# Tuning a minibinder against a Caldilineaceae glutaredoxin

The target, a glutaredoxin family protein from Caldilineaceae: MTEPTIVIYTTTLCPDCWRVKSVLAKLGMAYGEVDILKDPEGGEEMVRRSGQRHVPTLVLPDGSVLVEPDNLTLLEAIAPLLT

The starting binder, a 94-residue minibinder: GSGESVSEDEIRRVLRGKKRKQKRFARELKRRLRGKYGDFAENPVNKVERIVDENDDVDANLEIIVRMHRKVQDDPELRRAFNEALRAVAAADD

In silico complex, binder last:
């Protein structure tokens, strides 16, 4: 049984994406990245999951979707995953 | 070519203290990325343009642009778009 991870839809030239990844890294949270410019099918997946073409978009292990979260929203959503 | 590699010193020389050139750089980068990647580039390039346009801390904006340069070094297509946008601004007479 494989534990699902946080997935972040991102691009390189996105300061908000840098911020979100920095928060996750500082908390030791594993996450997978989908670069929507390098992976157009991943971008379409982001649109199907979020309804939007916006980055950063996160999908949490429980399936919930965060679109462009500020730090407080991000931390509140991932708090149940911290141990 | 010889202009393919842009140094951090060159970026600072062209853009330091120059809010109008920084705004033009963001616009030039936006045009090139939208032309190459279509709709998926729209949101991230608009964020960059908004930061430069709305933030009066010209030195902080410069450091964001320098950080972009560092992040694109391993992506030839983004690096090319970045370098071309900078060259366009450097050649302009503002």
């Amino acid at each position: 049984m494989t534990e699902p991870t946080i997935v972040i839809y991102t691009t390189t030239l996105c300061p908000d994406c840098w911020r979100v990844k920095s928060v996750l890294a500082k908390l030791g949270m594993a996450y997978g990245e989908v670069d929507i410019l390098k992976d157009p099918e991943g971008g379409e997946e982001m649109v199907r999951r979020s309804g939007q073409r916006h980055v950063p978009t996160l999908v949490l292990p429980d399936g919930s979707v965060l679109v462009e979260p500020d730090n407080l929203t991000l931390l509140e959503a991932i708090a149940p995953l911290l141990t | 070519g010889s202009g393919e590699s842009v140094s951090e010193d060159e970026i600072r020389r062209v853009l330091r203290g120059k809010k109008r050139k920084q705004k033009r750089f963001a616009r030039e980068l936006k045009r090139r990325l939208r032309g190459k990647y279509g709709d998926f580039a729209e949101n991230p390039v608009n964020k960059v343009e908004r930061i430069v346009d709305e933030n009066d801390d010209v030195d902080a904006n410069l450091e964001i642009i320098v950080r972009m340069h560092r992040k694109v070094q391993d992506d030839p297509e983004l690096r090319r778009a970045f370098n071309e946008a900078l060259r366009a601004v450097a050649a302009a007479d503002d």

The site combined a target loop spanning T11 to C14, the helical residues P15, D16 and W18, a patch running from D35 to V47, and loops carrying R53 to P56 and E68. All structures and effects on binding described here were computed, and none was tested experimentally.

Binder helix 3 crossed much of this surface. Its F40 lay against target I36, G43, E44, V47 and R53, its N43 hydrogen-bonded to the target's V55 backbone and E68, and its K47 formed salt bridges with target D16 and E68. Binder helix 4 covered target L13 and W18. Every replacement below refers to the binder.

## The patch around target I36 and L37

Trial 1 introduced F40Y, M68Q and K71N, and the predicted verdict was impaired binding. In helix 3, phenylalanine had reached across the patch, whereas tyrosine held only target I36, perhaps because its hydroxyl fitted poorly there. In helix 4, Q68 kept methionine's packing and bonded to the target's L13 backbone, while N71 left target W18 and bonded to the T12 backbone. The new hydrogen bonds evidently did not offset the losses, which included binder V72 and L78 leaving the target.

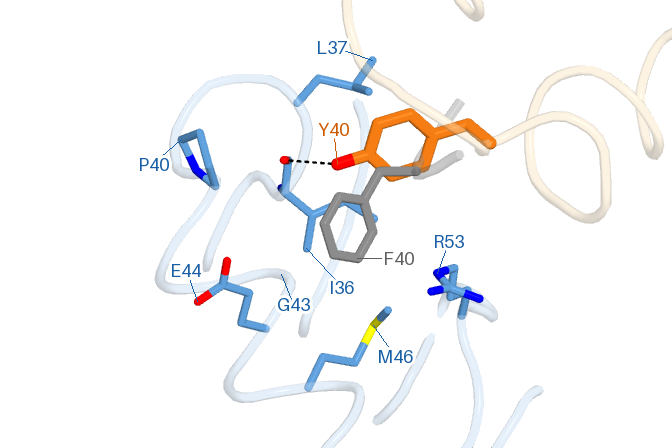
Binder F40Y beside target I36, G43, E44 and R53, with the old side chain gray, the new one orange and target residues blue. These views use one predicted model apiece and draw its polar contacts as dashes; the description keeps to bonds found in a majority of the models.

After Y37K and A41M in trial 2, the binder showed a predicted loss in affinity relative to the best design so far, still the starting sequence. Lysine in helix 2 touched target L37 as tyrosine had, and methionine in helix 3 reached target L13 and L37, where alanine had only grazed L37. However, binder D39 lost target R53 and binder D75 lost target K38. The longer side chain at 41 may have shifted the fit, or a flexible lysine may have covered leucine less well than a ring.

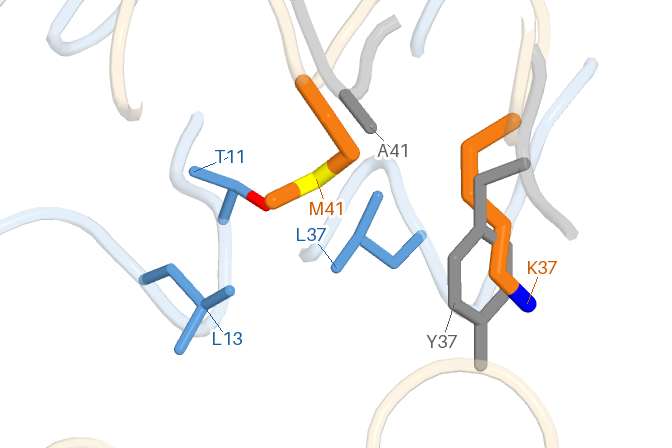
Binder A41M and Y37K near target T11, L13 and L37.

## The surface from target T12 to W18

Trial 3, the variant with I64V and K71N, gave a predicted gain in affinity. Both positions lay in helix 4. The smaller valine still rested on target W18, while asparagine gave up lysine's packing there and only brushed target T12 and W18. Meanwhile binder P44 gained target L13, and binder K47 gained target C14 and a hydrogen bond to the V55 backbone. Trimming helix 4 may have let helix 3 settle closer, although neither replacement was isolated. Both were carried forward.

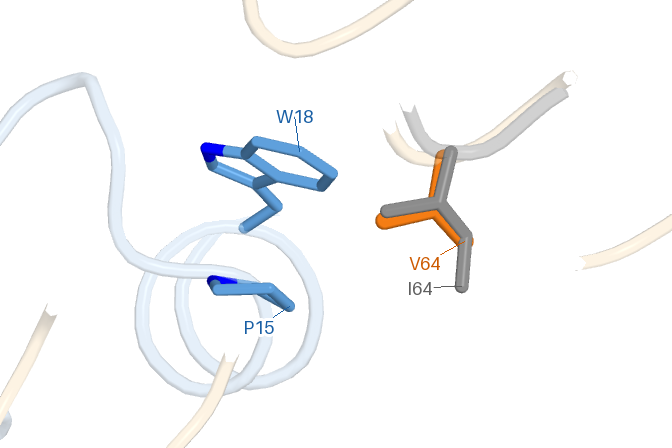
Binder I64V beside target P15 and W18.

In trial 4, P44V with D75E was predicted to be detrimental to binding. Valine in helix 3 kept target L13 but exchanged proline's contact with V55 for C14, and neighboring binder N43 traded its bonds to target V55 and E68 for one to the R53 backbone. Proline restricts the backbone, so removing it may have altered this stretch. In the binder loop, E75 formed a salt bridge with target K38 but also approached the like-charged D35.

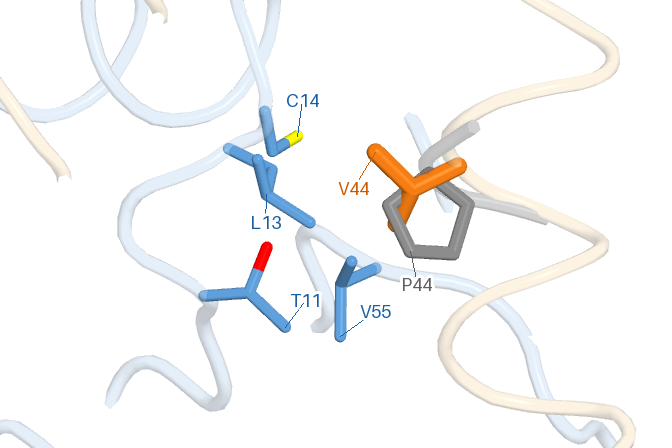
Binder P44V among target T11, L13, C14 and V55.

## Target H54 and the hydrophobic surface at L13

Trial 5 combined N43Q, M68R and N71L, which the prediction suggested would make the binder far less potent. No reliable binding arrangement emerged, so only the old contacts offered clues. Binder N43 had fitted against target H54 with hydrogen bonds that a longer glutamine might not reproduce. Binder M68 had covered target L13 and W18, a largely nonpolar setting for arginine's charge. Binder N71 had made only light contact.

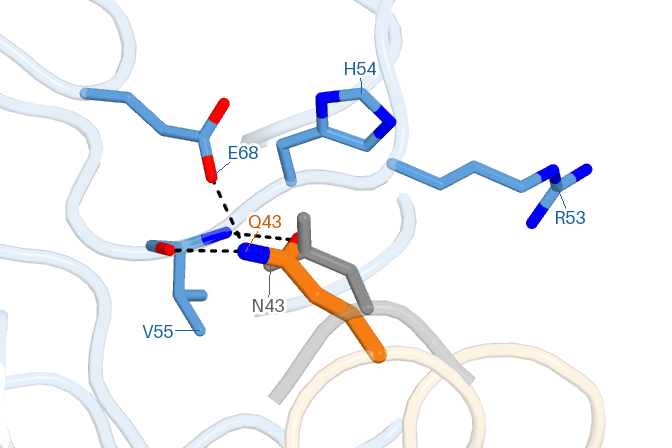
Binder N43Q near target R53, H54, V55 and E68.

With V48Y, V72T and L78V introduced in trial 6, the computed verdict was severe impairment. Valine 48 in helix 3 had touched target P15, but the bulky tyrosine found no lasting contact. T72 in helix 4 and V78 in helix 5 stayed on target L13, while binder P44 and M68 lost it. Crowding at 48, or a polar threonine against leucine, could have disturbed this hydrophobic cluster.

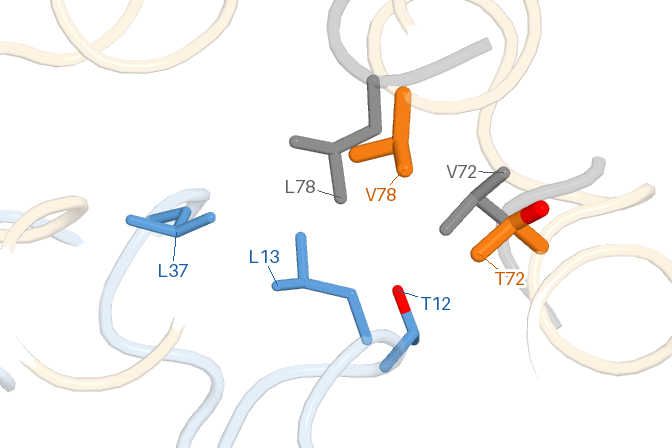
Binder L78V and V72T with target T12, L13 and L37.

After N43V and D75W in trial 7, predicted affinity fell far below that of the best design so far. The complex could not be modeled with confidence. Valine lacked the side-chain amide with which binder N43 had bonded to the target, and tryptophan put a large neutral ring where binder D75 had met the positive target K38. Either change could have been responsible.

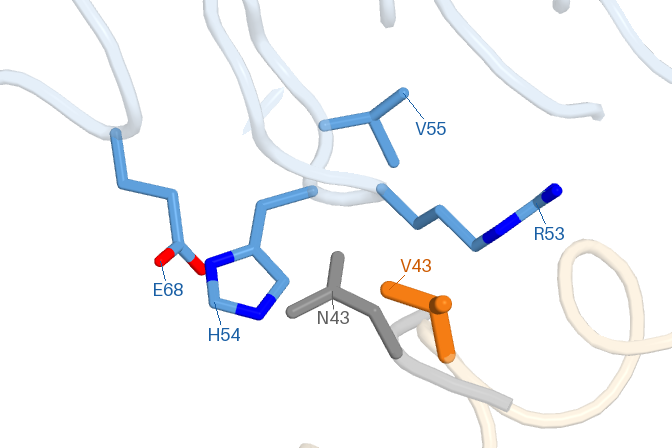
Binder N43V beside target R53, H54, V55 and E68.

Trial 8, the variant with V52I, V72I and L78V, gave a large predicted gain in affinity. Position 52 in helix 3 had no stable target contact before or after, so any effect was probably indirect. I72 touched target T12 where valine had touched L13, and V78 remained on L13. Elsewhere, binder L33 reached target L13, binder A41 met target L37, and binder D39 formed a salt bridge with target R53. Binder N43 lost its bonds to target V55 and E68, so those were apparently dispensable.

Because L78V had also appeared in trial 6, it did not guarantee a gain. Subtle repacking by branched nonpolar side chains was a plausible explanation, and all three replacements were carried forward.

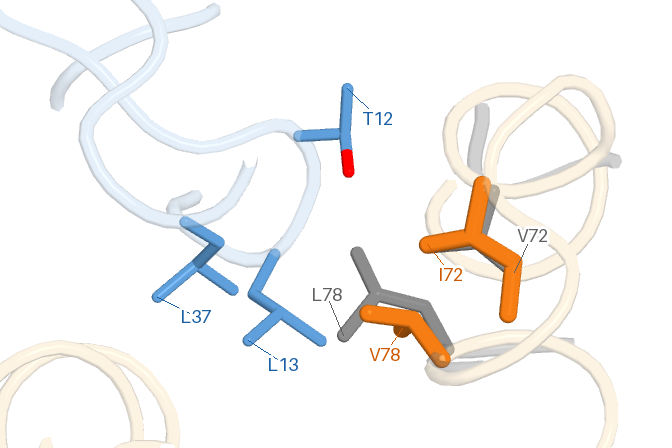
Binder L78V and V72I near target T12, L13 and L37.

## Contacts with target P15, L37 and W18

In trial 9, Y37F with I51M was predicted to be highly detrimental. Phenylalanine retained the contact with target L37, but methionine in helix 3 lost isoleucine's hold on target P15. Binder L33 also left target L13, and binder D39 left target R53. Binder F40 gained target E44 and M46 without rescuing the design. A compact, branched side chain may have suited the proline ring better, although the missing tyrosine hydroxyl could also have mattered.

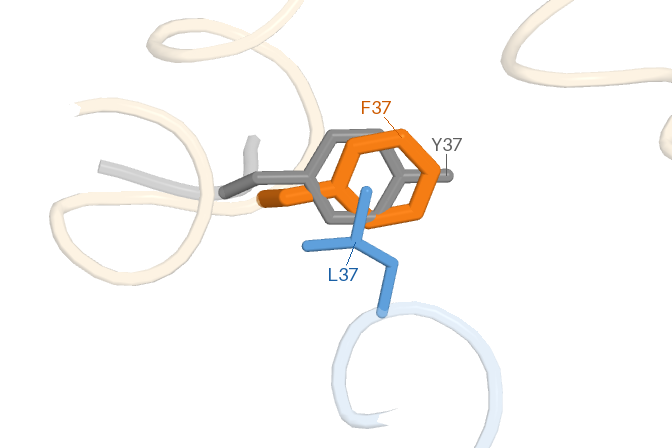
Binder Y37F beside target L37.

Trial 10 paired A41I with N71Y, and the modeled binder was far less potent than the best design so far. Its placement on the target was uncertain. Binder A41 had fitted against target L37, and binder N71 against target T12 and W18. Both replacements added bulk where there may have been little room.

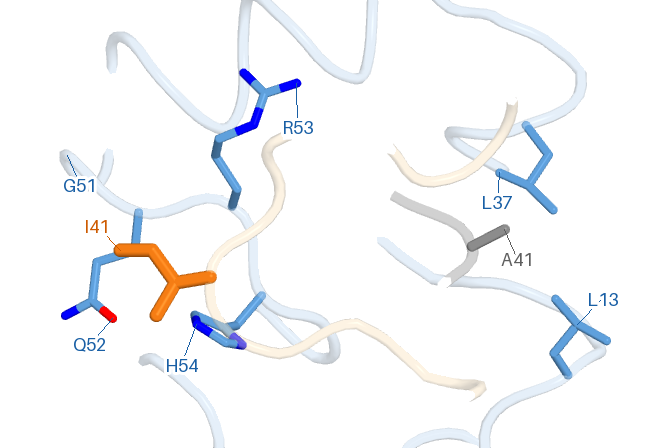
Binder A41I, overlaid on the earlier design's pose, with target L13, L37, R53 and H54.

When trial 11 introduced L33R, A41I and K47I, the predicted verdict was greatly impaired binding, with no dependable model of the complex. Arginine put a charge where L33 of binder helix 2 had touched target L13, and position 41 was again enlarged. Isoleucine at 47 could supply neither lysine's salt bridges to target D16 and E68 nor its bond to the V55 backbone. That was a likely cost, though it was not tested alone.

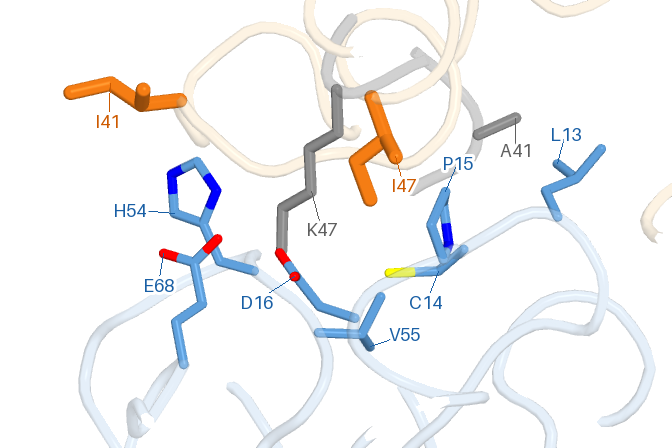
Binder K47I and A41I, overlaid on the earlier design's pose, near target L13, C14, D16, V55 and E68.

After V64I and N71Y in trial 12, the binder showed a large predicted loss in affinity and could not be placed reliably. Both positions had contacted target W18. Isoleucine merely restored the starting residue, which had been compatible with a well-defined complex. Tyrosine, shared with trial 10, was therefore the stronger suspect, possibly being too large for the space by target T12 and W18.

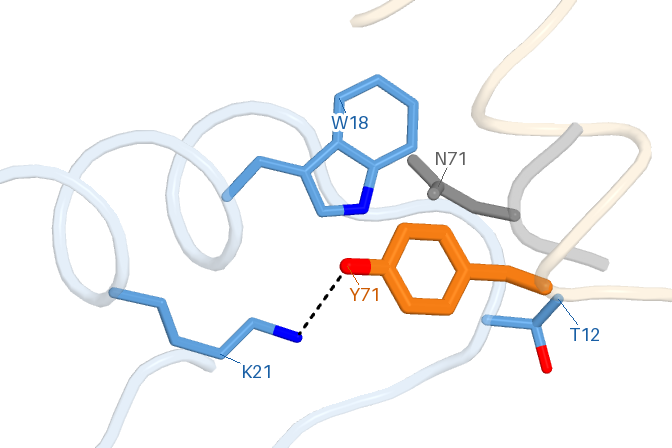
Binder N71Y with target T12, W18 and K21.

## Binder helix 3 between target R53 and L13

Trial 13, the variant with L33K, D39Y and V78A, gave a steep predicted loss in affinity. No trustworthy arrangement was found. Tyrosine removed the negative charge that had paired binder D39 with target R53. Lysine and alanine meanwhile replaced two nonpolar partners of target L13, one with a charged residue and the other with a very small one.

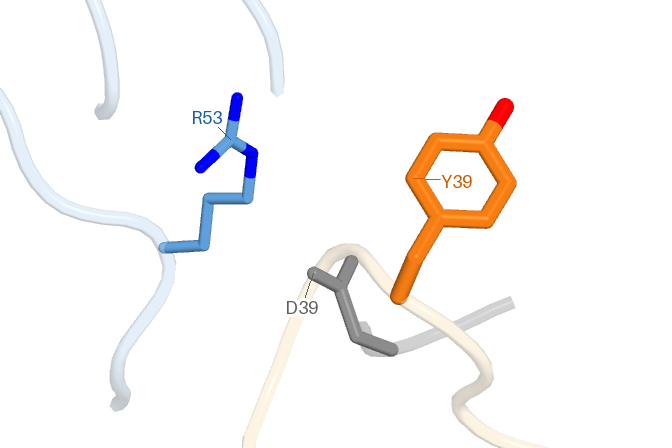
Binder D39Y beside target R53.

In trial 14, the combination of P44N, V64T and D74K was computed to be very detrimental, and the binding geometry was unresolved. Polar side chains replaced binder P44 against target L13 and C14, and binder V64 against target W18, probably making these surfaces costlier to bury. Loop residue D74 had only skimmed target K38, but a lysine there might have repelled it.

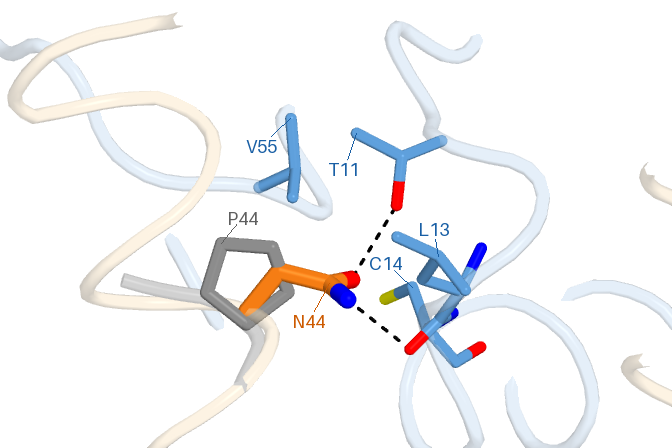
Binder P44N near target T11, L13, C14 and V55.

Trial 15 brought together D39N, F40Y and I51V, which were expected to leave the binder far less potent. The model gave no convincing complex. Asparagine kept roughly aspartate's shape without its charge for target R53, tyrosine repeated the change that had accompanied reduced packing in trial 1, and valine shortened the side chain reaching target P15. Individually modest changes may have added up.

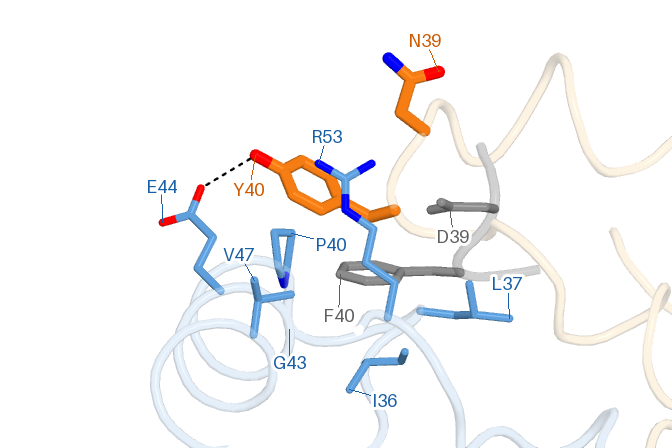
Binder F40Y and D39N with target I36, G43, V47 and R53.

With D39V and I72A introduced in trial 16, the predicted verdict was a major impairment, again without a well-defined complex. Valine could not form a salt bridge with target R53, and alanine removed most of the side chain that had met target T12. Each variant lacking binder D39 had fared badly, though always alongside other replacements.

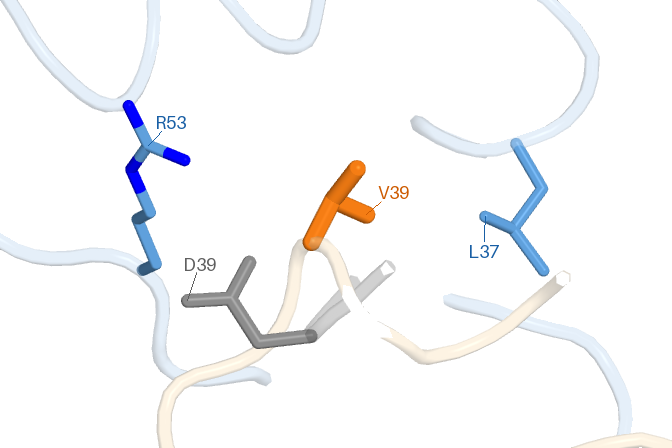
Binder D39V near target L37 and R53.

After P44G, V45Y and V78I in trial 17, predicted affinity dropped far below that of the best design so far. All three original residues had touched target L13, and their replacements yielded no credible placement. Glycine removed proline's ring and rigidity, while tyrosine and isoleucine added bulk. Since the similarly sized leucine had been accommodated at 78, the helix 3 changes seemed the likelier cause.

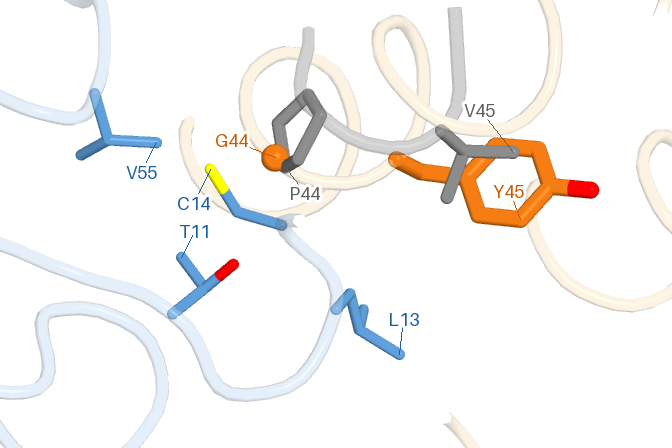
Binder P44G and V45Y among target T11, L13, C14 and V55.

Trial 18, the variant with N43D and R67L, gave a large predicted loss in affinity. Binder N43 had bonded to the target's R53 backbone. Aspartate instead bonded to target H54 and the V55 backbone, but brought a negative charge close to target E68. Leucine in helix 4 touched target W18, though it could not offer the ring a positive charge as arginine could. Binder D39 lost its salt bridge, and binder A41 and V45 lost their packing. Repulsion at 43 may have outweighed the new hydrogen bonds.

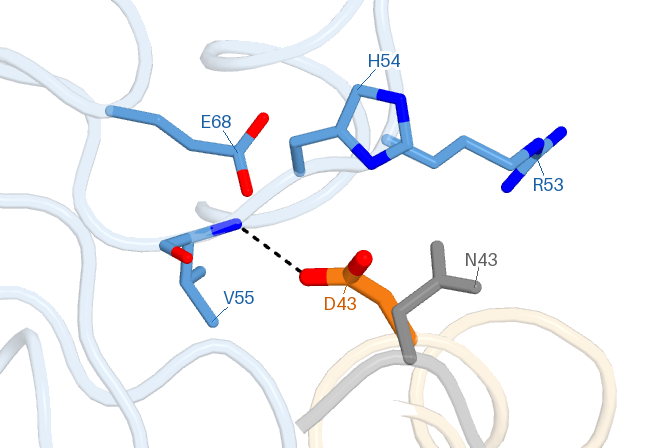
Binder N43D with target R53, H54, V55 and E68.

## The whole interface

The best design overall came from trial 8 and carried V52I, I64V, K71N, V72I and L78V. It was predicted to bind far better than the starting design, with a confidently modeled interface.

Its sequence: GSGESVSEDEIRRVLRGKKRKQKRFARELKRRLRGKYGDFAENPVNKVERIIDENDDVDANLEVIVRMHRNIQDDPEVRRAFNEALRAVAAADD

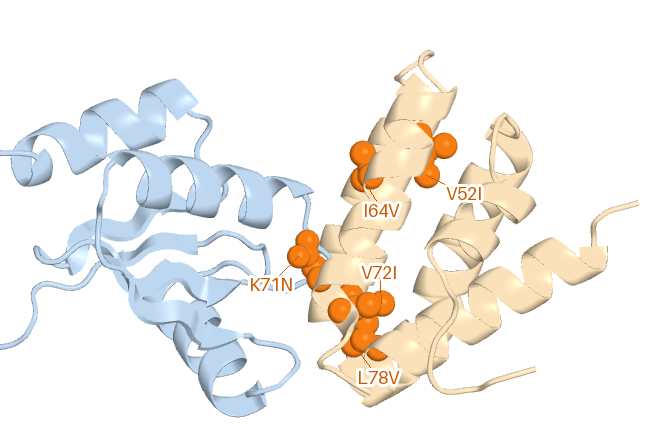
The final complex, with the target pale blue, the binder pale orange and side chains that differ from the start as orange spheres.

The predictions favored close-fitting nonpolar cover for target L13, supplied by binder L33, P44, V45, M68 and V78. They also favored binder V48 and I51 on target P15, V64 and R67 on target W18, I72 on target T12, and Y37 on target L37. Phenylalanine was preferred at binder position 40 against target I36, G43, V47 and R53, with a small alanine at 41 and a compact asparagine at 71.

The favored polar pattern was an acid at binder position 39 for target R53, a lysine at 47 for target D16 and E68, and a neutral asparagine at 43 beside target H54. Because replacements always came in groups, these preferences remained inferences. The predictions argued against bulky residues at binder positions 41, 45, 48 and 71, added polarity or charge against target L13, an acid near target E68, and extra hydrogen bonds gained at the expense of packing.